The starting design was an antibody Fv set against the UPF0297 protein CHY_0540 of Carboxydothermus hydrogenoformans. Its CDR-H2 lay along a patch of loop and helix, while CDR-L1 rested on largely nonpolar helical surface.

Target sequence: MGEDMEKTMRFGFDKEKNTKHKALLLTIYEALQEKGYNPINQLVGYLLSGDPAYITSHKNARNLIRKIERDELLEELLKVYLERE

Starting design: VH: EVQLVESGGGLVQPGGSLRLSCAASGFTLDDSEMNWVRQAPGKGLEWVGEIESNGPDVTTHYAESVKGRFTISRDDSKNSLYLQMNSLKTEDTAVYYCARLEIIFDESGDDVEYLEPWGQGTTVTVSS VL: DIVMTQTPLSLSVTPGQPASISCKSSQSLQDIFGVTFLNWVLQKPGQSPQRLIYEVSNRDSGVPDRFSGSGSGTDFTLKISRVEAEDVGVYYCMQDFAGFTFGQGTKLEIK

Co-folded model of the target and the binder:
Amino acid sequence: MGEDMEKTMRFGFDKEKNTKHKALLLTIYEALQEKGYNPINQLVGYLLSGDPAYITSHKNARNLIRKIERDELLEELLKVYLERE
Amino acid sequence: EVQLVESGGGLVQPGGSLRLSCAASGFTLDDSEMNWVRQAPGKGLEWVGEIESNGPDVTTHYAESVKGRFTISRDDSKNSLYLQMNSLKTEDTAVYYCARLEIIFDESGDDVEYLEPWGQGTTVTVSS
Amino acid sequence: DIVMTQTPLSLSVTPGQPASISCKSSQSLQDIFGVTFLNWVLQKPGQSPQRLIYEVSNRDSGVPDRFSGSGSGTDFTLKISRVEAEDVGVYYCMQDFAGFTFGQGTKLEIK
Repeated sequence: MGEDMEKTMRFGFDKEKNTKHKALLLTIYEALQEKGYNPINQLVGYLLSGDPAYITSHKNARNLIRKIERDELLEELLKVYLERE
Repeated sequence: EVQLVESGGGLVQPGGSLRLSCAASGFTLDDSEMNWVRQAPGKGLEWVGEIESNGPDVTTHYAESVKGRFTISRDDSKNSLYLQMNSLKTEDTAVYYCARLEIIFDESGDDVEYLEPWGQGTTVTVSS
Repeated sequence: DIVMTQTPLSLSVTPGQPASISCKSSQSLQDIFGVTFLNWVLQKPGQSPQRLIYEVSNRDSGVPDRFSGSGSGTDFTLKISRVEAEDVGVYYCMQDFAGFTFGQGTKLEIK
């Protein structure tokens, strides 16, 4: 009886976390774009290497990327990709 | 401890060239955004340009007043920052500072390190 | 580009009296976590600039508590509760959120 409420609460936490990653990524994407980078190239470079030097310091984006665990981000991206048509 | 030491200033004629150096210790330049800032006699502080890593290479940006004449570079093996100044004008006369103004968090997000953002400066005088 | 505007450009203050300097940015200096990248820098006569305040209101190490920063949005203020002779110099507000830009400076003198 309380299991449905706990599942809903845990699902809600996961959704809020995923929404937070999206907002952070968009902010970082825009900062990279403003500095003249190809944002996807730089983000891929970061994801492959773990080196925050790929992410501009502009608008604090380098510190913002550190708030995201790379493995959690990759998992989220894979889920979104594999679940679309 | 963090230190920045500028050098290479001097007297030069209009149209001449000069190369400034900034030696860093206590941190690694390739992890930071570095800036050149100048101050003309009796005037305020003026940003000159920046350099940051873009992965394996660097990206630079310049103030409009120096674009095309000044070039910022970095030698990671010497942990040193450079400002190449060409086609110098009398209005380039200033004290030049290298600076890092960035709050650094450690890997765990604890302790904010405050880096000394300014060296002592090096004086460039452009005069005929 | 973010433009920083200071007022006043000069102050002449009797020792022991308060001083206040205003700074306005042309854009928000706040990141997604609410951190605001507004700093105050002092350049004493014959010296290099040195940071006094970072993130609007945090005093740097060794800065006396008579210095305080405040502000929100795009409007910021540096206050000195009791000006001392050692406080003479030029005060700059500066942002390091998007690039690296300074206000015009405020020269503080003792009467």

Numbering is sequential along each chain; binder residues are marked VH or VL, and unmarked residues belong to the target. VH Glu50 formed a salt bridge with Lys35, VH Pro56 lay against Tyr54, VL Ile32 and VL Phe33 covered Leu24 and Leu64, and VL Phe97 shared a backbone hydrogen bond with Lys59. All structures and effects described here came from computation, not experiment.

## Variant 1

VH Gly55 to Pro, VH Leu101 to Phe and VL Phe97 to Tyr were predicted to destabilize the complex slightly relative to the starting design, which remained the template, or best design so far. The new proline packed against Ala53 and Tyr54, but VH Pro56 lost Tyr54, suggesting an exchange of packing with little gain. The phenylalanine found no steady partner, and the tyrosine kept its predecessor's contacts.

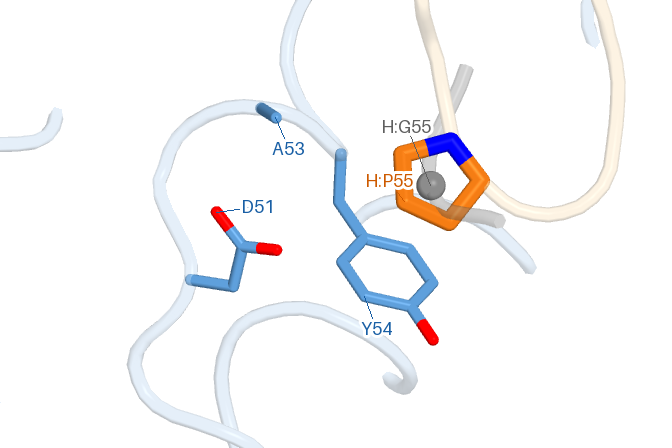
VH Gly55 to Pro beside Ala53 and Tyr54, with the old residue gray, the new orange and target residues blue. In every panel, a dashed line is a polar contact in that particular model; the text follows the consensus of the predictions, so the two can differ.

## Variant 2

VH Gly55 to Ala with VL Phe97 to Tyr left predicted stability about the same. Alanine kept the backbone bond to Ala53, added one to Gln42 and packed against Ala53 and Tyr54. VH Glu52 lost contacts at Thr56 and Ser57, perhaps offsetting these gains.

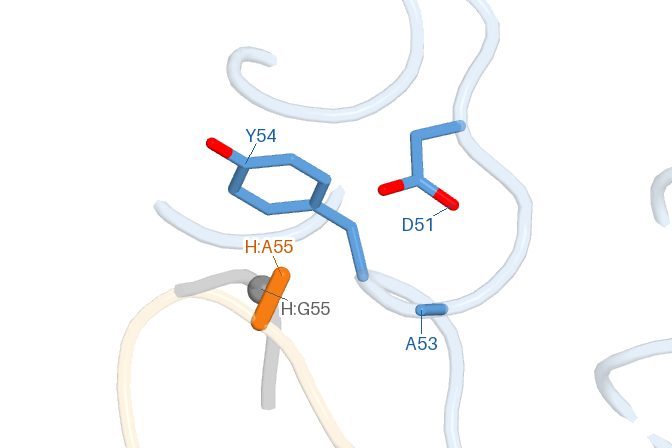
VH Gly55 to Ala beside Asp51, Ala53 and Tyr54.

## Variant 3

VH Gly55 to Val and VL Phe97 to Trp were together predicted to be neutral. Valine touched Tyr54 but gave up the backbone bond to Ala53. The broader tryptophan ring retained Lys59 and reached Asn60.

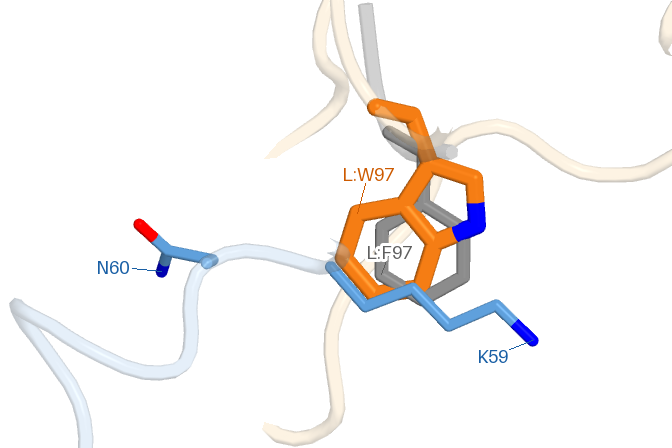
VL Phe97 to Trp near Lys59 and Asn60.

## Variant 4

Little change in stability was predicted for VH Ser53 to Gln, VH Asp57 to Val and VL Ile32 to Leu. Glutamine stayed marginal. Valine gained packing on Tyr37, while the differently branched leucine kept Ala23 and Leu24 but lost Leu64, possibly an even trade.

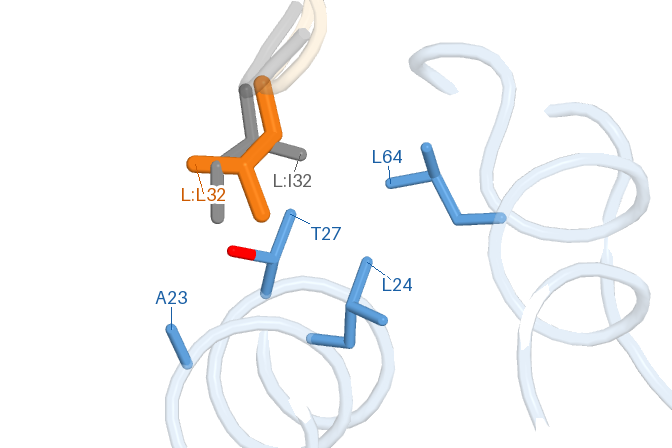
VL Ile32 to Leu among Ala23, Leu24, Thr27 and Leu64.

## Variant 5

VL Phe33 to Gln with VL Phe37 to Tyr was predicted to destabilize the complex. Glutamine retained Leu64 and Lys67 but lost Leu24, while tyrosine added a hydrogen bond to Asn60. Replacing a ring with a polar amide on a leucine patch probably cost more than that bond returned.

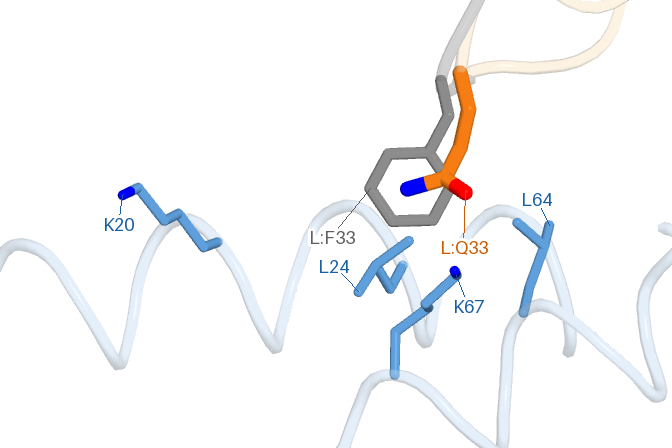
VL Phe33 to Gln near Leu24, Leu64 and Lys67.

## Variant 6

Destabilization was predicted for VH Asp30 to Phe with VH Glu50 to Gln. Phenylalanine made no lasting contact, and glutamine reduced the Lys35 salt bridge to a hydrogen bond. The lost charge pairing was a likely cause, though it was not tested alone.

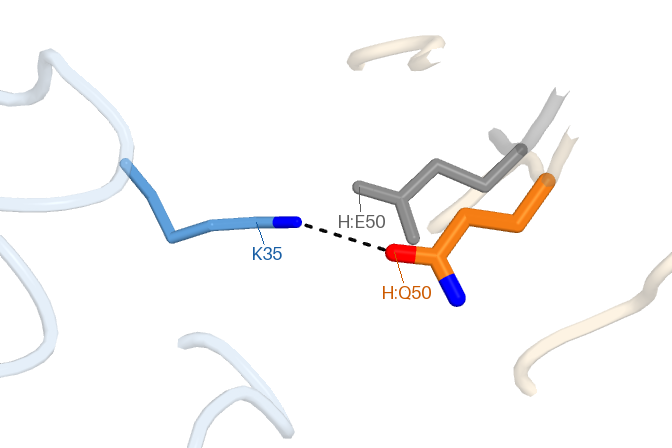
VH Glu50 to Gln facing Lys35.

## Variant 7

VH Asn54 to Gly, VH Phe105 to Lys and VL Ala98 to Ser scarcely altered predicted stability. They gave up packing on Tyr37, Asn63 and Lys59, respectively, although glycine kept the backbone bond to Gln42. A new salt bridge between VH Glu52 and Arg62 may have compensated.

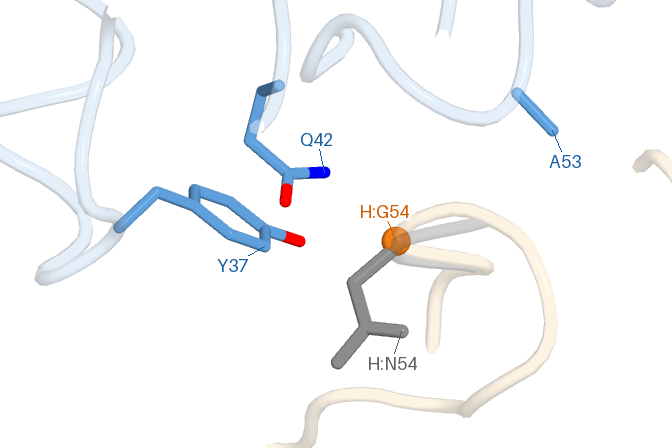
VH Asn54 to Gly near Tyr37, Gln42 and Ala53.

## Variant 8

VH Gly55 to Ala, VH Pro56 to Leu and VL Phe37 to Leu were predicted to stabilize the complex, and all entered the template. The pose shifted. Where proline had touched only Tyr54, VH Leu56 packed against Tyr37, Tyr54, Ile55 and Thr56. Alanine lay against Ala53 and Tyr54, its backbone now bonding to Gln42, and VL Leu37 kept the Asn60 contact.

The longer nonpolar side chain at VH 56 plausibly filled this patch better, outweighing the hydrogen bonds VH Glu52 lost to Tyr37 and Thr56, but no variant isolated its contribution.

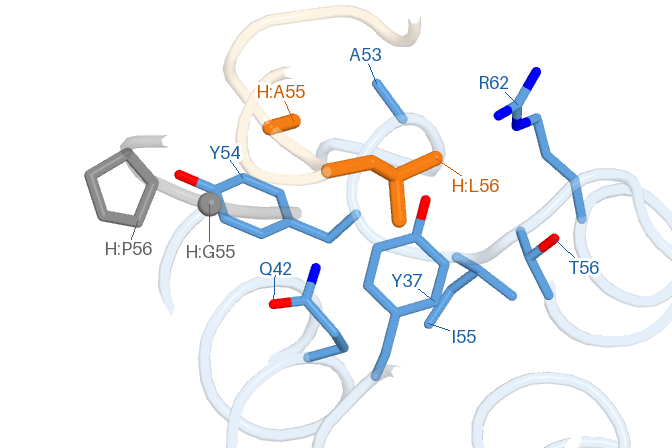
VH Pro56 to Leu and VH Gly55 to Ala near Tyr37, Ala53, Tyr54, Ile55 and Thr56, with the old binder laid onto the new pose.

## Variant 9

With VL Phe33 to Trp and VL Phe97 to Tyr, the complex was predicted to be stabilized, and both mutations were carried forward. Tryptophan held Leu24 and Lys67 but released Leu64, while neighboring VL Ile32 moved from Leu24 to Ala23. Tyrosine engaged Lys59 as before. These contacts did not clearly explain the gain.

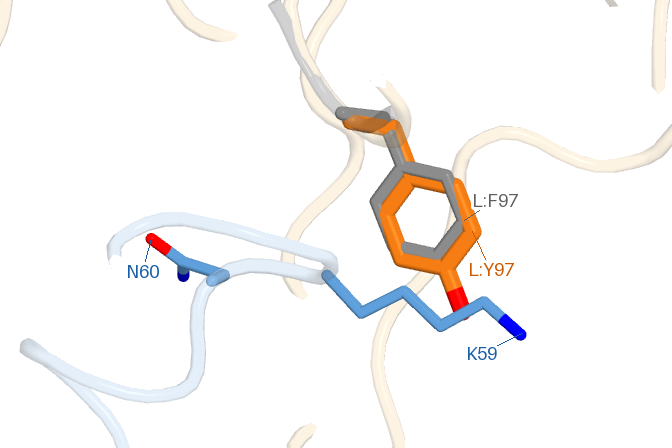
VL Phe97 to Tyr beside Lys59 and Asn60.

## Variant 10

VH Ala55 to Trp and VL Val35 to Leu were predicted to destabilize the complex. Tryptophan merely grazed Tyr54, losing alanine's packing and Gln42 bond, and VH Leu56 left Tyr37, Ile55 and Thr56. Since VL Leu35 stayed peripheral, excess bulk in CDR-H2 seemed the likelier cause.

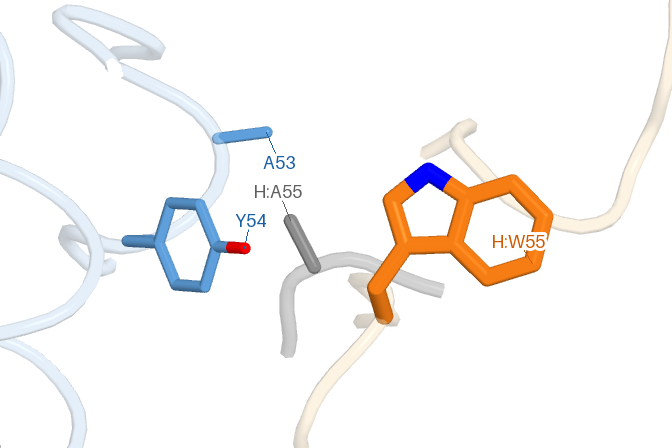
VH Ala55 to Trp beside Ala53 and Tyr54.

## Variant 11

VH Ser53 to Asn with VH Ile103 to Leu had no appreciable predicted effect. Both positions only brushed the target before and after, around Ala53 and Arg62.

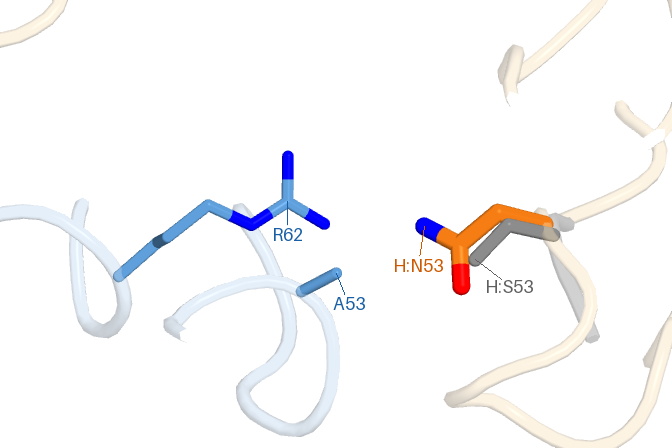
VH Ser53 to Asn near Ala53 and Arg62.

## Variant 12

VH Leu101 to Tyr and VH Ile103 to Leu were predicted to stabilize the complex slightly, and both joined the template. Previously marginal positions now packed, tyrosine against Ser57 and leucine against Pro52 and Arg62. The same leucine had hardly engaged in variant 11, so the tyrosine may have helped to seat it.

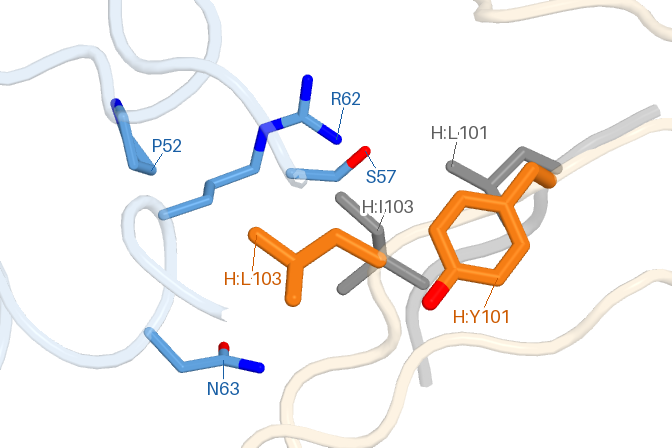
VH Ile103 to Leu and VH Leu101 to Tyr near Pro52, Ser57 and Arg62.

## Variant 13

Predicted stability held roughly level with VH Leu103 to His, VH Asp111 to Glu and VH Glu113 to Trp. Histidine lost leucine's packing, while VH Glu111 preserved the Arg66 salt bridge. Tryptophan exchanged a salt bridge to Arg62 for packing on it and a hydrogen bond to Asn63. Gains and losses apparently balanced.

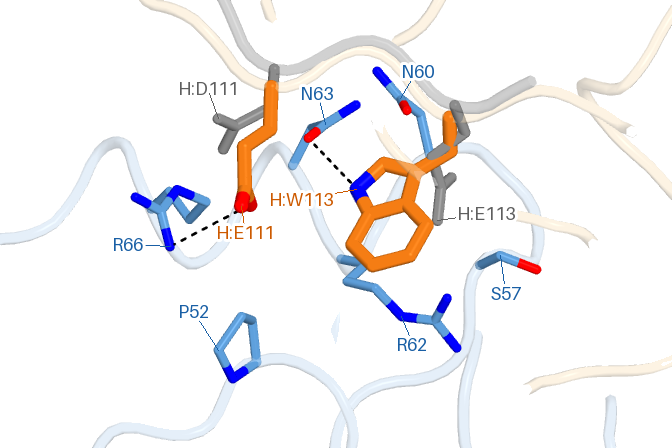
VH Asp111 to Glu and VH Glu113 to Trp near Arg62, Asn63 and Arg66.

## Variant 14

VH Ala55 to Pro, VL Val35 to Ile and VL Leu37 to Met were predicted neither to stabilize nor to destabilize the complex appreciably. The VL contacts at Asn60 were unchanged. Proline kept only Tyr54, and VH Leu56 lost the same packing as in variant 10, so the contacts left this tolerance unexplained.

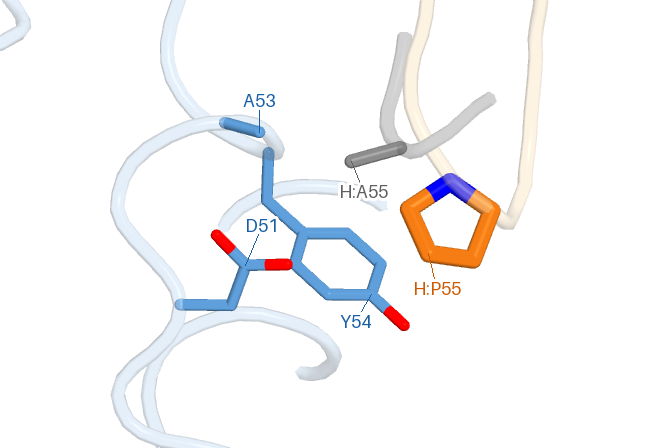
VH Ala55 to Pro beside Asp51, Ala53 and Tyr54.

## Variant 15

VH Thr59 to Phe with VL Tyr97 to Glu was predicted to destabilize the complex greatly. Threonine had lain against Tyr37 and tyrosine against Lys59, but the variant could not be placed reliably, leaving its contacts unknown. Crowding at Tyr37 or loss of the ring along the lysine's aliphatic stem could have been responsible.

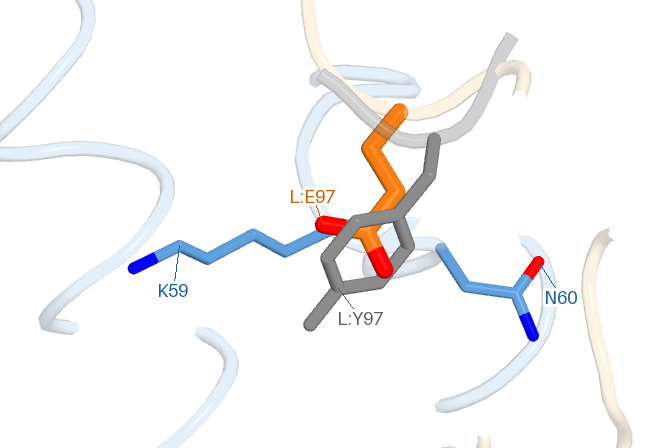
VL Tyr97 to Glu, shown with Lys59 and Asn60.

## Variant 16

For VH Asp111 to Asn with VL Leu37 to His, a large destabilization was predicted. Neutral asparagine lost both the salt bridge and the packing with Arg66. Histidine added a hydrogen bond to Asn60, though VL Asp31 stopped packing there. The missing charge was a plausible cause, but histidine may have contributed.

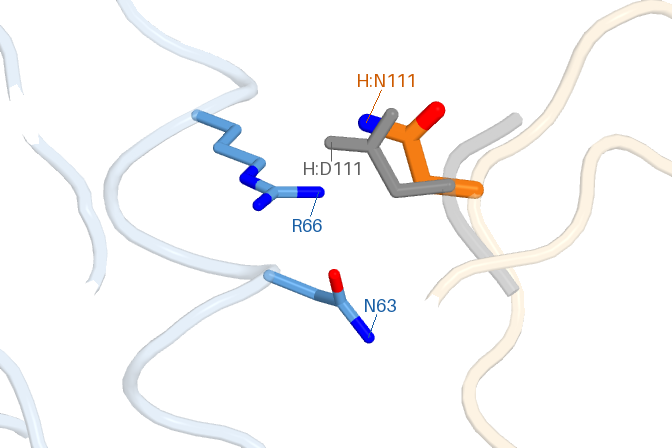
VH Asp111 to Asn near Asn63 and Arg66.

## Variant 17

VH Leu56 to Ile and VL Ala98 to His were predicted to destabilize the complex. Isoleucine kept Tyr54 but left Tyr37, Ile55 and Thr56 for Asn41 and Gln42, and VH Ala55 lost its packing and backbone bond. Branching next to the backbone may have displaced the loop, outweighing histidine's new packing on His58.

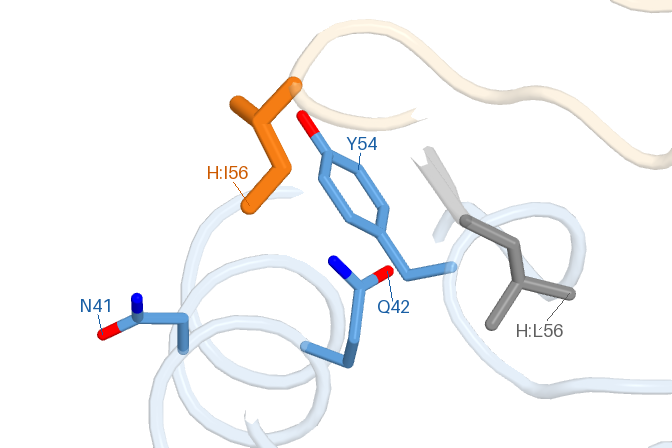
VH Leu56 to Ile near Asn41, Gln42 and Tyr54, with the old binder laid onto the new pose.

## The resulting design

Variant 12 was the best overall, with a complex predicted to be far more stable than the starting one. It carried VH Ala55, VH Leu56, VH Tyr101, VH Leu103, VL Trp33, VL Leu37 and VL Tyr97.

Final design: VH: EVQLVESGGGLVQPGGSLRLSCAASGFTLDDSEMNWVRQAPGKGLEWVGEIESNALDVTTHYAESVKGRFTISRDDSKNSLYLQMNSLKTEDTAVYYCARYELIFDESGDDVEYLEPWGQGTTVTVSS VL: DIVMTQTPLSLSVTPGQPASISCKSSQSLQDIWGVTLLNWVLQKPGQSPQRLIYEVSNRDSGVPDRFSGSGSGTDFTLKISRVEAEDVGVYYCMQDYAGFTFGQGTKLEIK

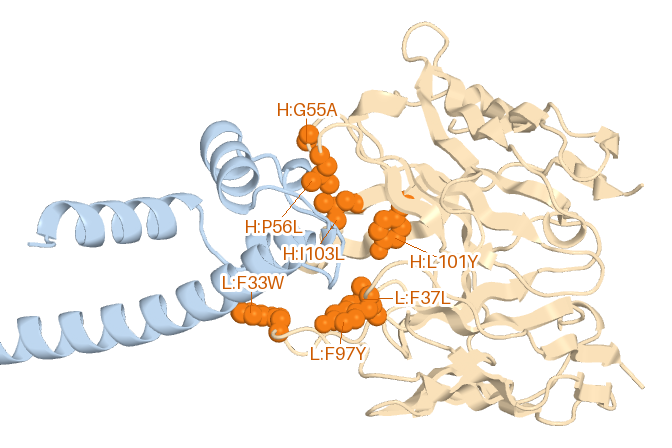
The final complex, with the target pale blue, the binder pale orange and side chains that differ from the start as orange spheres.

The predictions favored a small residue at VH 55 beside leucine at VH 56, covering the patch around Tyr37 and Tyr54. They also favored aromatic rings at VL 33 against Leu24 and Lys67 and at VL 97 along Lys59, a nonpolar residue at VL 37 against Asn60 and, more modestly, tyrosine with leucine at VH 101 and VH 103. Acidic residues at VH 50 and VH 111 matched Lys35 and Arg66, while VH Glu33 and VH Glu113 paired with Arg62.

Because mutations came in groups, these preferences remain inferences. Within that limit, the predictions argued against neutralizing VH 50 or VH 111, replacing the rings at VL 33 or VL 97 with nonaromatic polar side chains, placing large rings at VH 55 or VH 59, and substituting isoleucine at VH 56.